# Reading the interface between a minibinder and the protease Prp

Let's begin with a tyrosine. It sits on a helix of our target, the ribosomal processing cysteine protease Prp from Clostridia, in a site where helical surface meets a strand bearing glutamates. Facing it is a 77-residue minibinder, which approaches with its first and fourth helices.

Here is the target: MITAKFVYSGDVITEFSVSGHSGSAERGKDIICSAVSSAAYMTVNTLTEIMLLNPEITEKDGFLGIRLTQKEAAAANDLLRGFELHLKELSEIYPNYIKIERGAE

And here is the starting binder: HLSPGERARLERYARIIASFARRDPRLARYLERGDYERAYEHLLRAGSMHAFWMAMLLRRMMERMSREEIEEAFRRQ

Structure prediction before any mutation:
């Protein structure tokens, strides 16, 4: 199970994380992990290399977390909402493998 | 040559790669030796999106930093 979590402060996403593994390391199930990972890496690359923001990044086995300041989050909100939409649509295709969680501050 | 913001981003890449290398002994050995070309090739051959992202981060460091700056960035980790 892959879990993607988005934390809102008002209407602005200030934090997201992607965690989990394809729970069985079976061939073919890596395509779902690859789809989620590719979208997450594109989002982080856009924040850091295109928007030149400096988000707080936590990377460890089976976990990627991003935390933005209020100012950074406001600037990047369309990108982060697009990422959330993308993963939500993937979760509708693969409901047994992807779970989307939403939190609030 | 590097702005403070760009230096901070590239140093963060070193931290991310070093964290990943704790799970990849061959990568750790290449980084320890300063063999960044072999580290890059190793990451590309690993066949995972995570390793590919590490390769992209490492390549950005190699394109923007001197060898000495890269060594110092990894030494801090």
């Amino acid at each position: 199970m892959i879990t993607a979590k988005f934390v809102y402060s008002g209407d602005v996403i200030t934090e997201f994380s992607v965690s989990g593994h394809s729970g069985s390391a079976e061939r073919g199930k890596d395509i779902i992990c690859s789809a989620v990972s590719s979208a997450a890496y594109m989002t982080v690359n856009t924040l850091t290399e295109i928007m030149l923001l400096n988000p707080e990044i936590t990377e460890k086995d089976g976990f990627l977390g991003i935390r933005l300041t209020q100012k950074e989050a406001a600037a990047a909100n369309d990108l982060l909402r697009g990422f959330e939409l993308h993963l939500k649509e993937l979760s509708e295709i693969y409901p047994n493998y992807i779970k989307i969680e939403r939190g609030a501050e | 040559h590097l702005s403070p913001g760009e230096r901070a981003r590239l140093e963060r890449y070193a931290r991310i790669i070093a964290s990943f290398a704790r799970r990849d002994p061959r990568l750790a050995r290449y980084l320890e030796r300063g063999d960044y070309e072999r580290a890059y090739e190793h990451l590309l051959r690993a066949g995972s999106m995570h390793a590919f992202w590490m390769a992209m981060l490492l390549r950005r460091m190699m394109e923007r930093m001197s060898r000495e700056e890269i060594e110092e960035a990894f030494r801090r980790q």

Every structure and every change in binding you will meet is computed, and none is measured. Each trial mutates the best binder so far, which we call the reference.

## Trial 1: Glutamine in place of Arg12

This variant's predicted grip on the target is tighter than before. On the binder's first helix, arginine hydrogen-bonds to target Asn54 and rests against Ile57. Glutamine keeps the Ile57 contact and bonds to the backbone of target Pro55 and Ile57. An amide can both donate and accept hydrogen bonds, which may suit exposed backbone. We carry it forward.

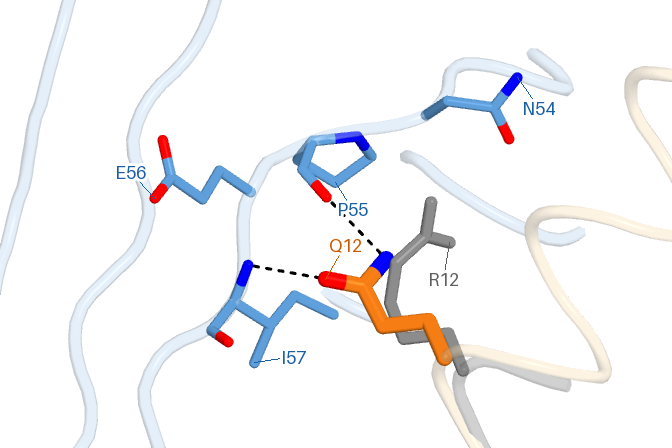
Glutamine in place of Arg12, with the old side chain gray, the new one orange, and target Asn54 through Ile57 blue. Here and below, any dashes link polar atoms that lie close in one sampled model; only those that persist from model to model count as bonds in the text.

## Trial 2: Leucine in place of Gln12

Affinity is estimated to be far lower than that of the reference. Leucine's side chain cannot make glutamine's hydrogen bonds to the target backbone, a plausible cause, though the variant has no reliable pose for us to inspect.

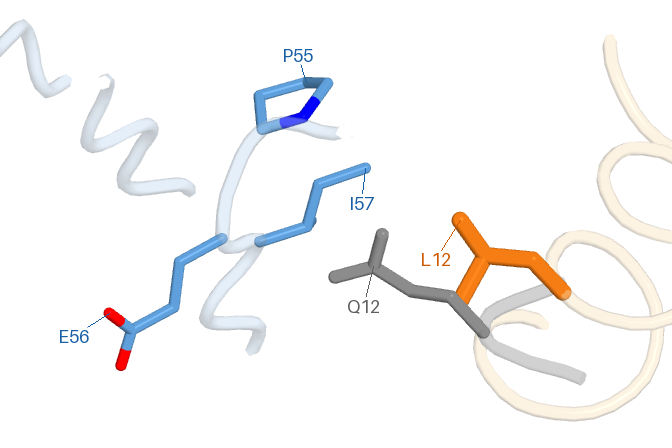
Leucine in place of Gln12, beside target Pro55, Glu56 and Ile57.

## Trial 3: Arginine in place of Gln12, phenylalanine in place of Trp53

Together, these mutations sharply reduce modelled engagement of the target. Trp53, on the binder's fourth helix, lies against target Tyr41, Val44 and Leu64 and hydrogen-bonds to Asn45. Phenylalanine is smaller and lacks the ring nitrogen for that bond. But the glutamine is gone too, and the pose is uncertain, so we cannot divide the blame.

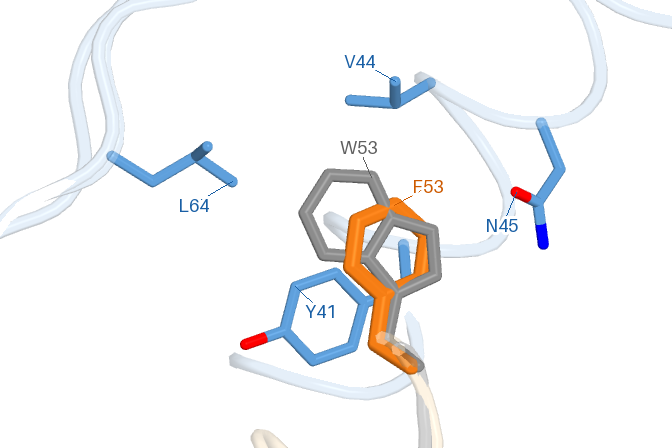
Phenylalanine in place of Trp53, laid onto the reference pose near target Tyr41, Val44, Asn45 and Leu64.

## Trial 4: Glutamate in place of His50

In this variant, the binder's computed hold is stronger. The histidine, on the fourth helix, touches target Tyr41 and hydrogen-bonds to target Glu59. Glutamate gives that up and puts a negative charge near Glu59, which should ordinarily repel it. The contacts do not explain the gain, but this becomes our reference.

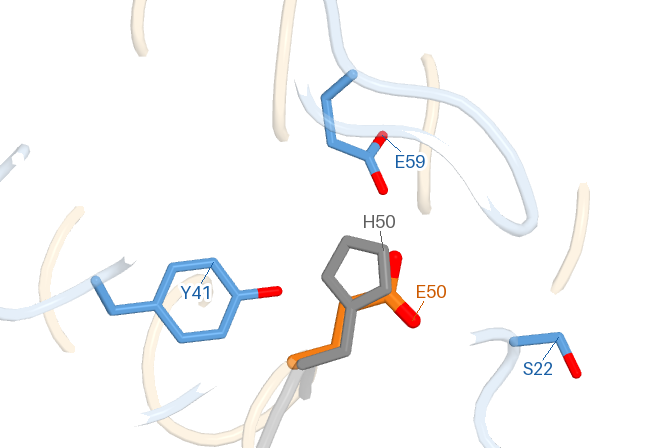
Glutamate in place of His50, with target Ser22, Tyr41 and Glu59.

## Trial 5: Valine in place of Ile16

With this mutation, predicted affinity is roughly preserved. From the first helix, either side chain leans on target Ile57 and Glu59, so isoleucine's extra carbon seems dispensable. The reference keeps isoleucine.

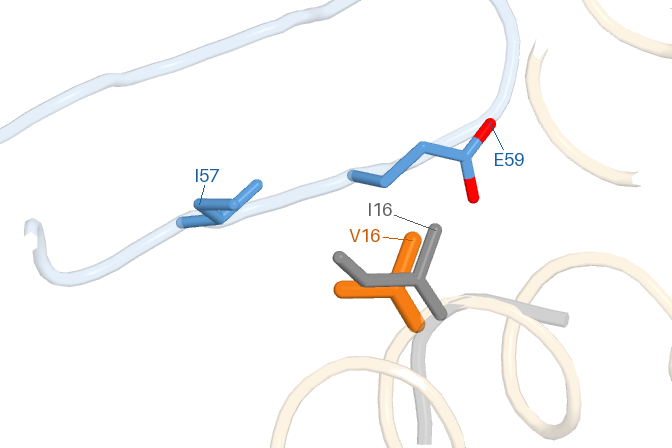
Valine in place of Ile16, beside target Ile57 and Glu59.

## Trial 6: Serine in place of Trp53

Per the model, this mutation probably lowers affinity a great deal. No dependable pose emerges. Presumably a small polar side chain cannot cover target Tyr41, Val44 and Leu64 as the broad indole ring does.

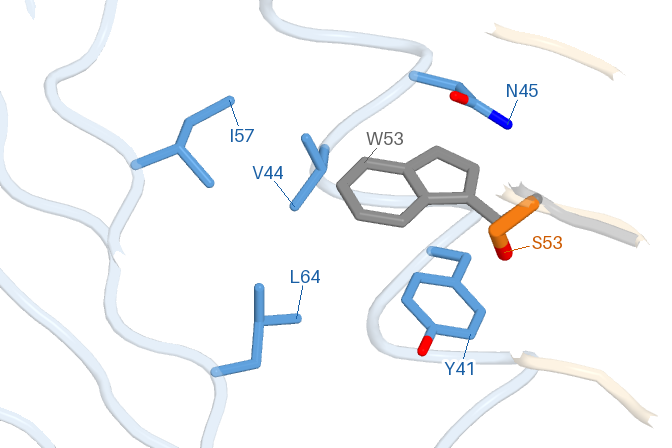
Serine in place of Trp53, laid onto the reference pose near target Tyr41, Val44, Asn45 and Leu64.

## Trial 7: Isoleucine in place of Arg15

The modelled grip is much looser than before. Arginine reaches from the first helix to hydrogen-bond with the backbone of target Ile57, while isoleucine makes no lasting contact. It likely lacks both the reach and the donor group that this spot calls for.

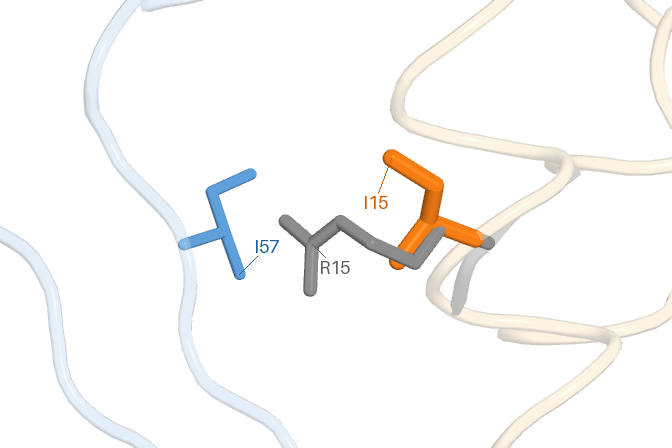
Isoleucine in place of Arg15, with target Ile57.

## Trial 8: Aspartate in place of Arg9

Estimated affinity falls far below that of the reference. This first-helix arginine lies along target Thr48, Leu52 and Asn54 and bonds to the backbone of Leu52. The variant cannot be placed with confidence, but a short, negative side chain would seem a poor partner for a backbone carbonyl.

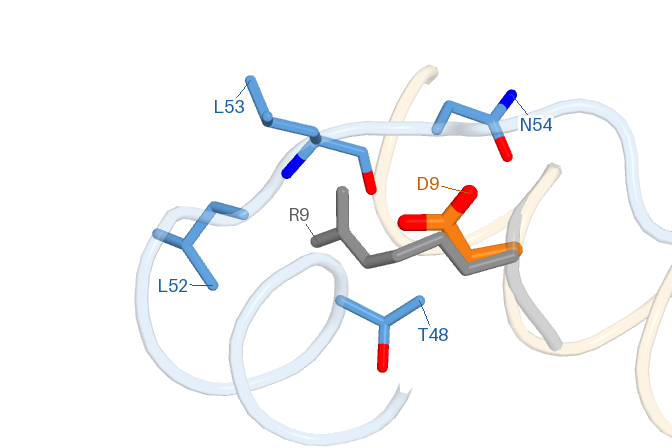
Aspartate in place of Arg9, laid onto the reference pose near target Thr48, Leu52, Leu53 and Asn54.

## Trial 9: Valine in place of Ile16, glutamate in place of Met49

The pair improves predicted engagement relative to the reference. Valine retains the contacts with target Ile57 and Glu59. On the fourth helix, methionine rests on target Ser34, Ser37 and Ser38, whereas glutamate touches Ser37 and hydrogen-bonds to Ser34. Further hydrogen bonds appear, from binder Gln12 to target Asn54, and from binder Ser19 and the Phe20 backbone to target Glu59.

Since valine alone changes little, glutamate is the likelier contributor, perhaps because a carboxylate suits serine hydroxyls, though it is not tested alone. We carry both forward.

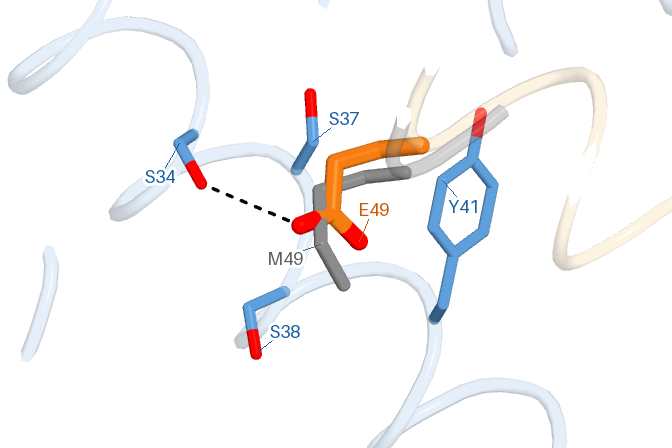
Glutamate in place of Met49, with target Ser34, Ser37, Ser38 and Tyr41.

## Trial 10: Lysine in place of Ser19, glycine in place of Arg60

Here the binder's hold is expected to be far weaker. In the reference, Ser19 on the first helix bonds to target Glu59, while Arg60 on the fourth bonds to target Asn45 and forms a salt bridge with target Glu49. Lysine may crowd the serine's spot, and glycine removes a side chain and can loosen a helix. The pose is unresolved, and either mutation could be responsible.

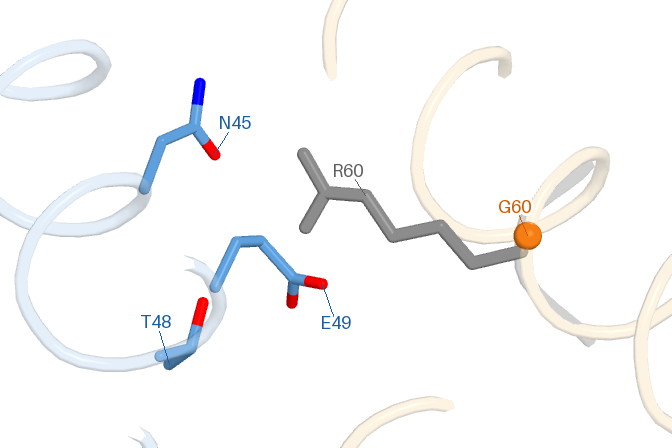
Glycine in place of Arg60, laid onto the reference pose near target Asn45, Thr48 and Glu49.

## Trial 11: Alanine in place of Phe52

With this mutation, computed affinity climbs. Neither residue at this fourth-helix position keeps contact with the target. Elsewhere, binder Arg23 loses a salt bridge to target Asp61, and binder Glu49 loses its bond to target Ser34. So the contacts leave the gain unexplained. Alanine joins the reference.

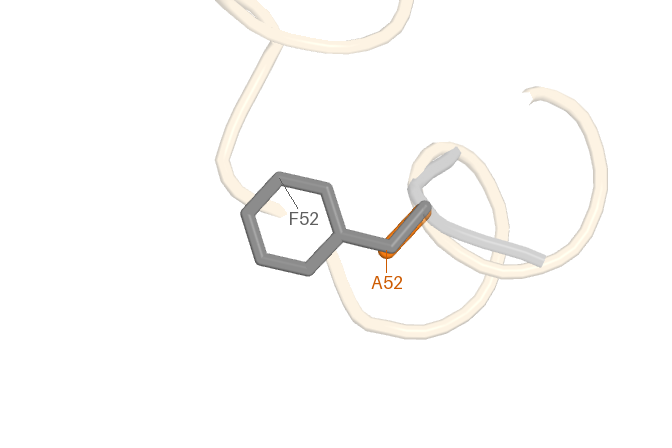
Alanine in place of Phe52, with no target residue near enough to draw.

## Trial 12: Tyrosine in place of Arg15

The model says this probably lowers affinity steeply, and it offers no trustworthy pose. Tyrosine can donate a hydrogen bond, but its rigid ring may not deliver it to the backbone of target Ile57. As with isoleucine, arginine's flexible reach seems to be missed.

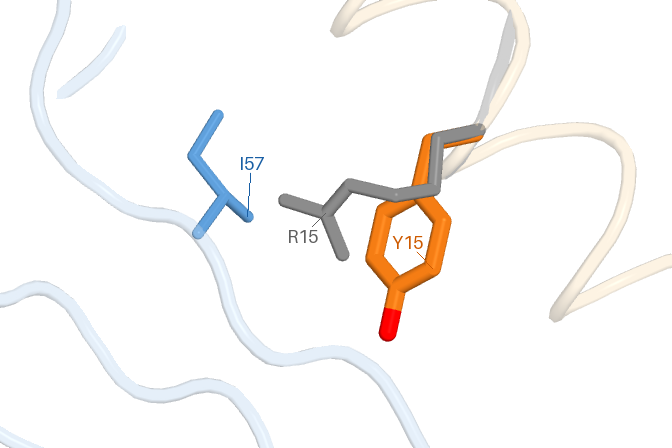
Tyrosine in place of Arg15, laid onto the reference pose near target Ile57.

## Trial 13: Leucine in place of Met56

The predicted grip is far looser than before. Methionine, on the fourth helix, only grazes target Asn45, and leucine makes no persistent contact. Binder Glu49 also comes away from target Ser37. Such small shifts do not account for so large a loss.

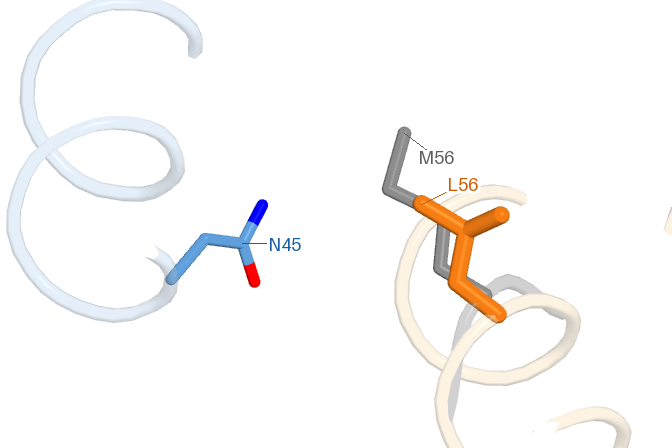
Leucine in place of Met56, with target Asn45.

## Trial 14: Asparagine in place of Gln12

Affinity is estimated to be close to that of the reference. The shorter amide keeps the bond to target Asn54 but loses those to the Pro55 and Ile57 backbone, and binder Trp53 parts from Ile57. That suggests a neutral amide matters more than those particular backbone bonds. Glutamine stays.

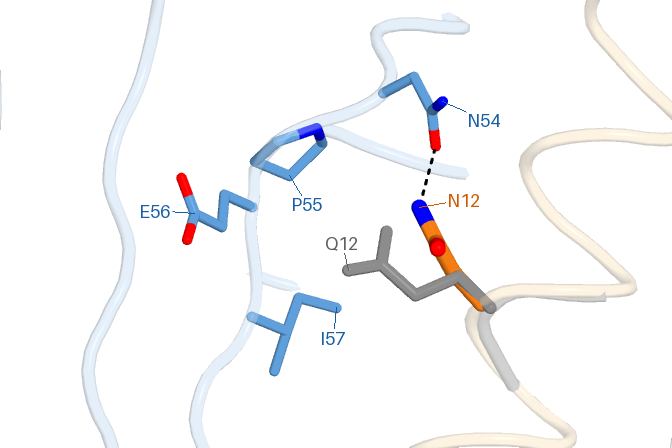
Asparagine in place of Gln12, beside target Asn54 through Ile57.

## Trial 15: Glycine in place of Trp53

In this variant, the modelled hold is much weaker. Tryptophan spans target Tyr41, Val44, Ile57 and Leu64 and bonds to Asn45, while glycine merely brushes Tyr41. Binder Arg60 loses its own bond to Asn45 as well. New contacts elsewhere, including a salt bridge from binder Arg23 to target Asp61, apparently cannot make up for the uncovered patch.

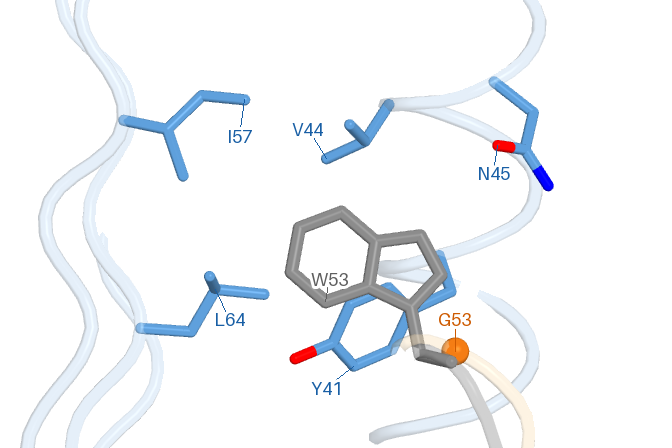
Glycine in place of Trp53, with target Tyr41, Val44, Asn45, Ile57 and Leu64.

## Trial 16: Arginine in place of Gln12

With arginine restored, predicted affinity drops sharply. It forms a salt bridge with target Glu56 and bonds to the backbone of Asn54 and Pro55. Yet target Ile57 loses its contacts with binder position 12, Arg15 and Trp53. The longer side chain may unsettle its neighbours, at a cost the salt bridge does not repay.

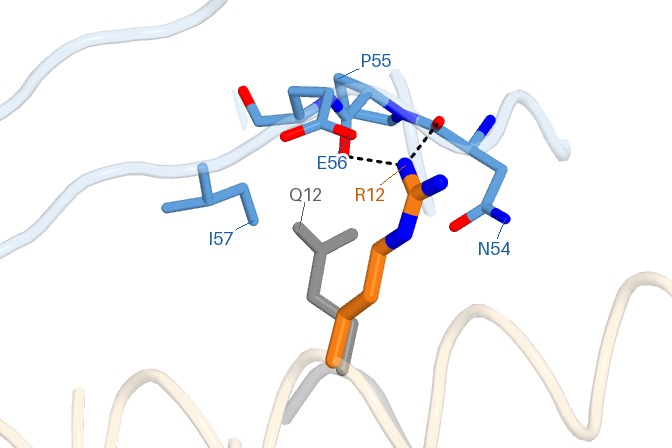
Arginine in place of Gln12, beside target Asn54 through Ile57.

## Trial 17: Asparagine in place of Arg60

Per the model, this probably weakens binding greatly. Arginine engages target Asn45 and Glu49, whereas asparagine scarcely reaches that glutamate, and binder Trp53 loses touch with target Ile57. Length and positive charge both appear useful here, so arginine stays.

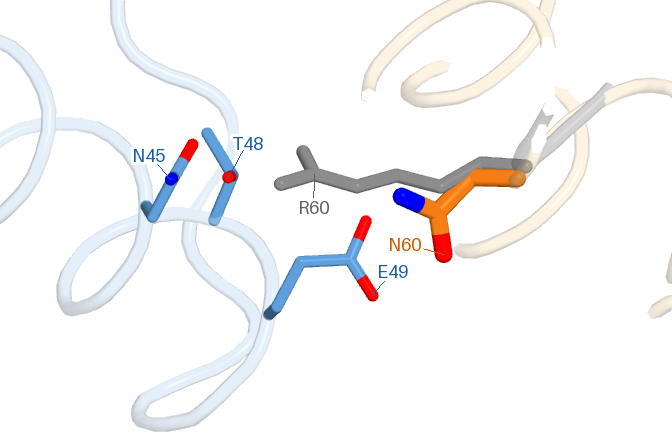
Asparagine in place of Arg60, with target Asn45, Thr48 and Glu49.

## What this target wants

Our best design is the one from trial 11, predicted to bind far better than the start, with a confidently modelled interface. It carries Gln12, Val16, Glu49, Glu50 and Ala52.

Here is its sequence: HLSPGERARLEQYARVIASFARRDPRLARYLERGDYERAYEHLLRAGSEEAAWMAMLLRRMMERMSREEIEEAFRRQ

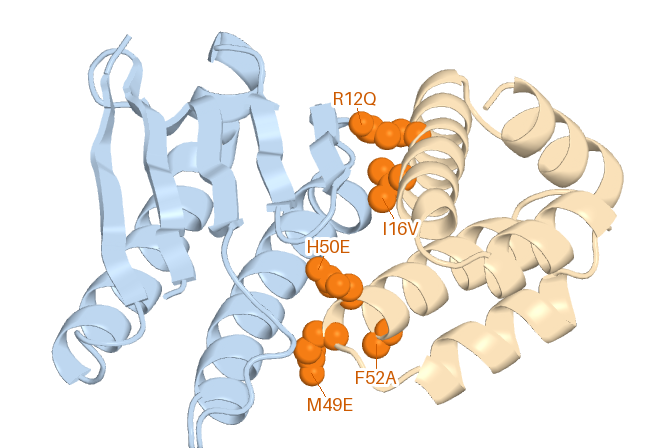
The whole final complex, with the target pale blue, the binder pale orange, and side chains that differ from the start as orange spheres.

On the binder's fourth helix, the predictions favor tryptophan at 53, covering the hydrophobic patch around target Tyr41, and arginine at 60, reaching target Asn45 and Glu49. Glutamate at binder position 49 seems to suit the target's serines. Glutamate at 50, alanine at 52 and methionine at 56 are also preferred, for reasons the contacts do not reveal.

On the first helix, they favor hydrogen bonding along the target's loop and strand: arginines at 9 and 15 and a neutral amide at 12, with valine or isoleucine packing at 16. Binder Tyr13, Ser19 and Arg23 add polar contacts, though none is tested alone.

What the predictions disfavor is shrinking the tryptophan, trading the arginines at 9, 15 and 60 for shorter or stiffer side chains, and putting leucine or arginine at 12.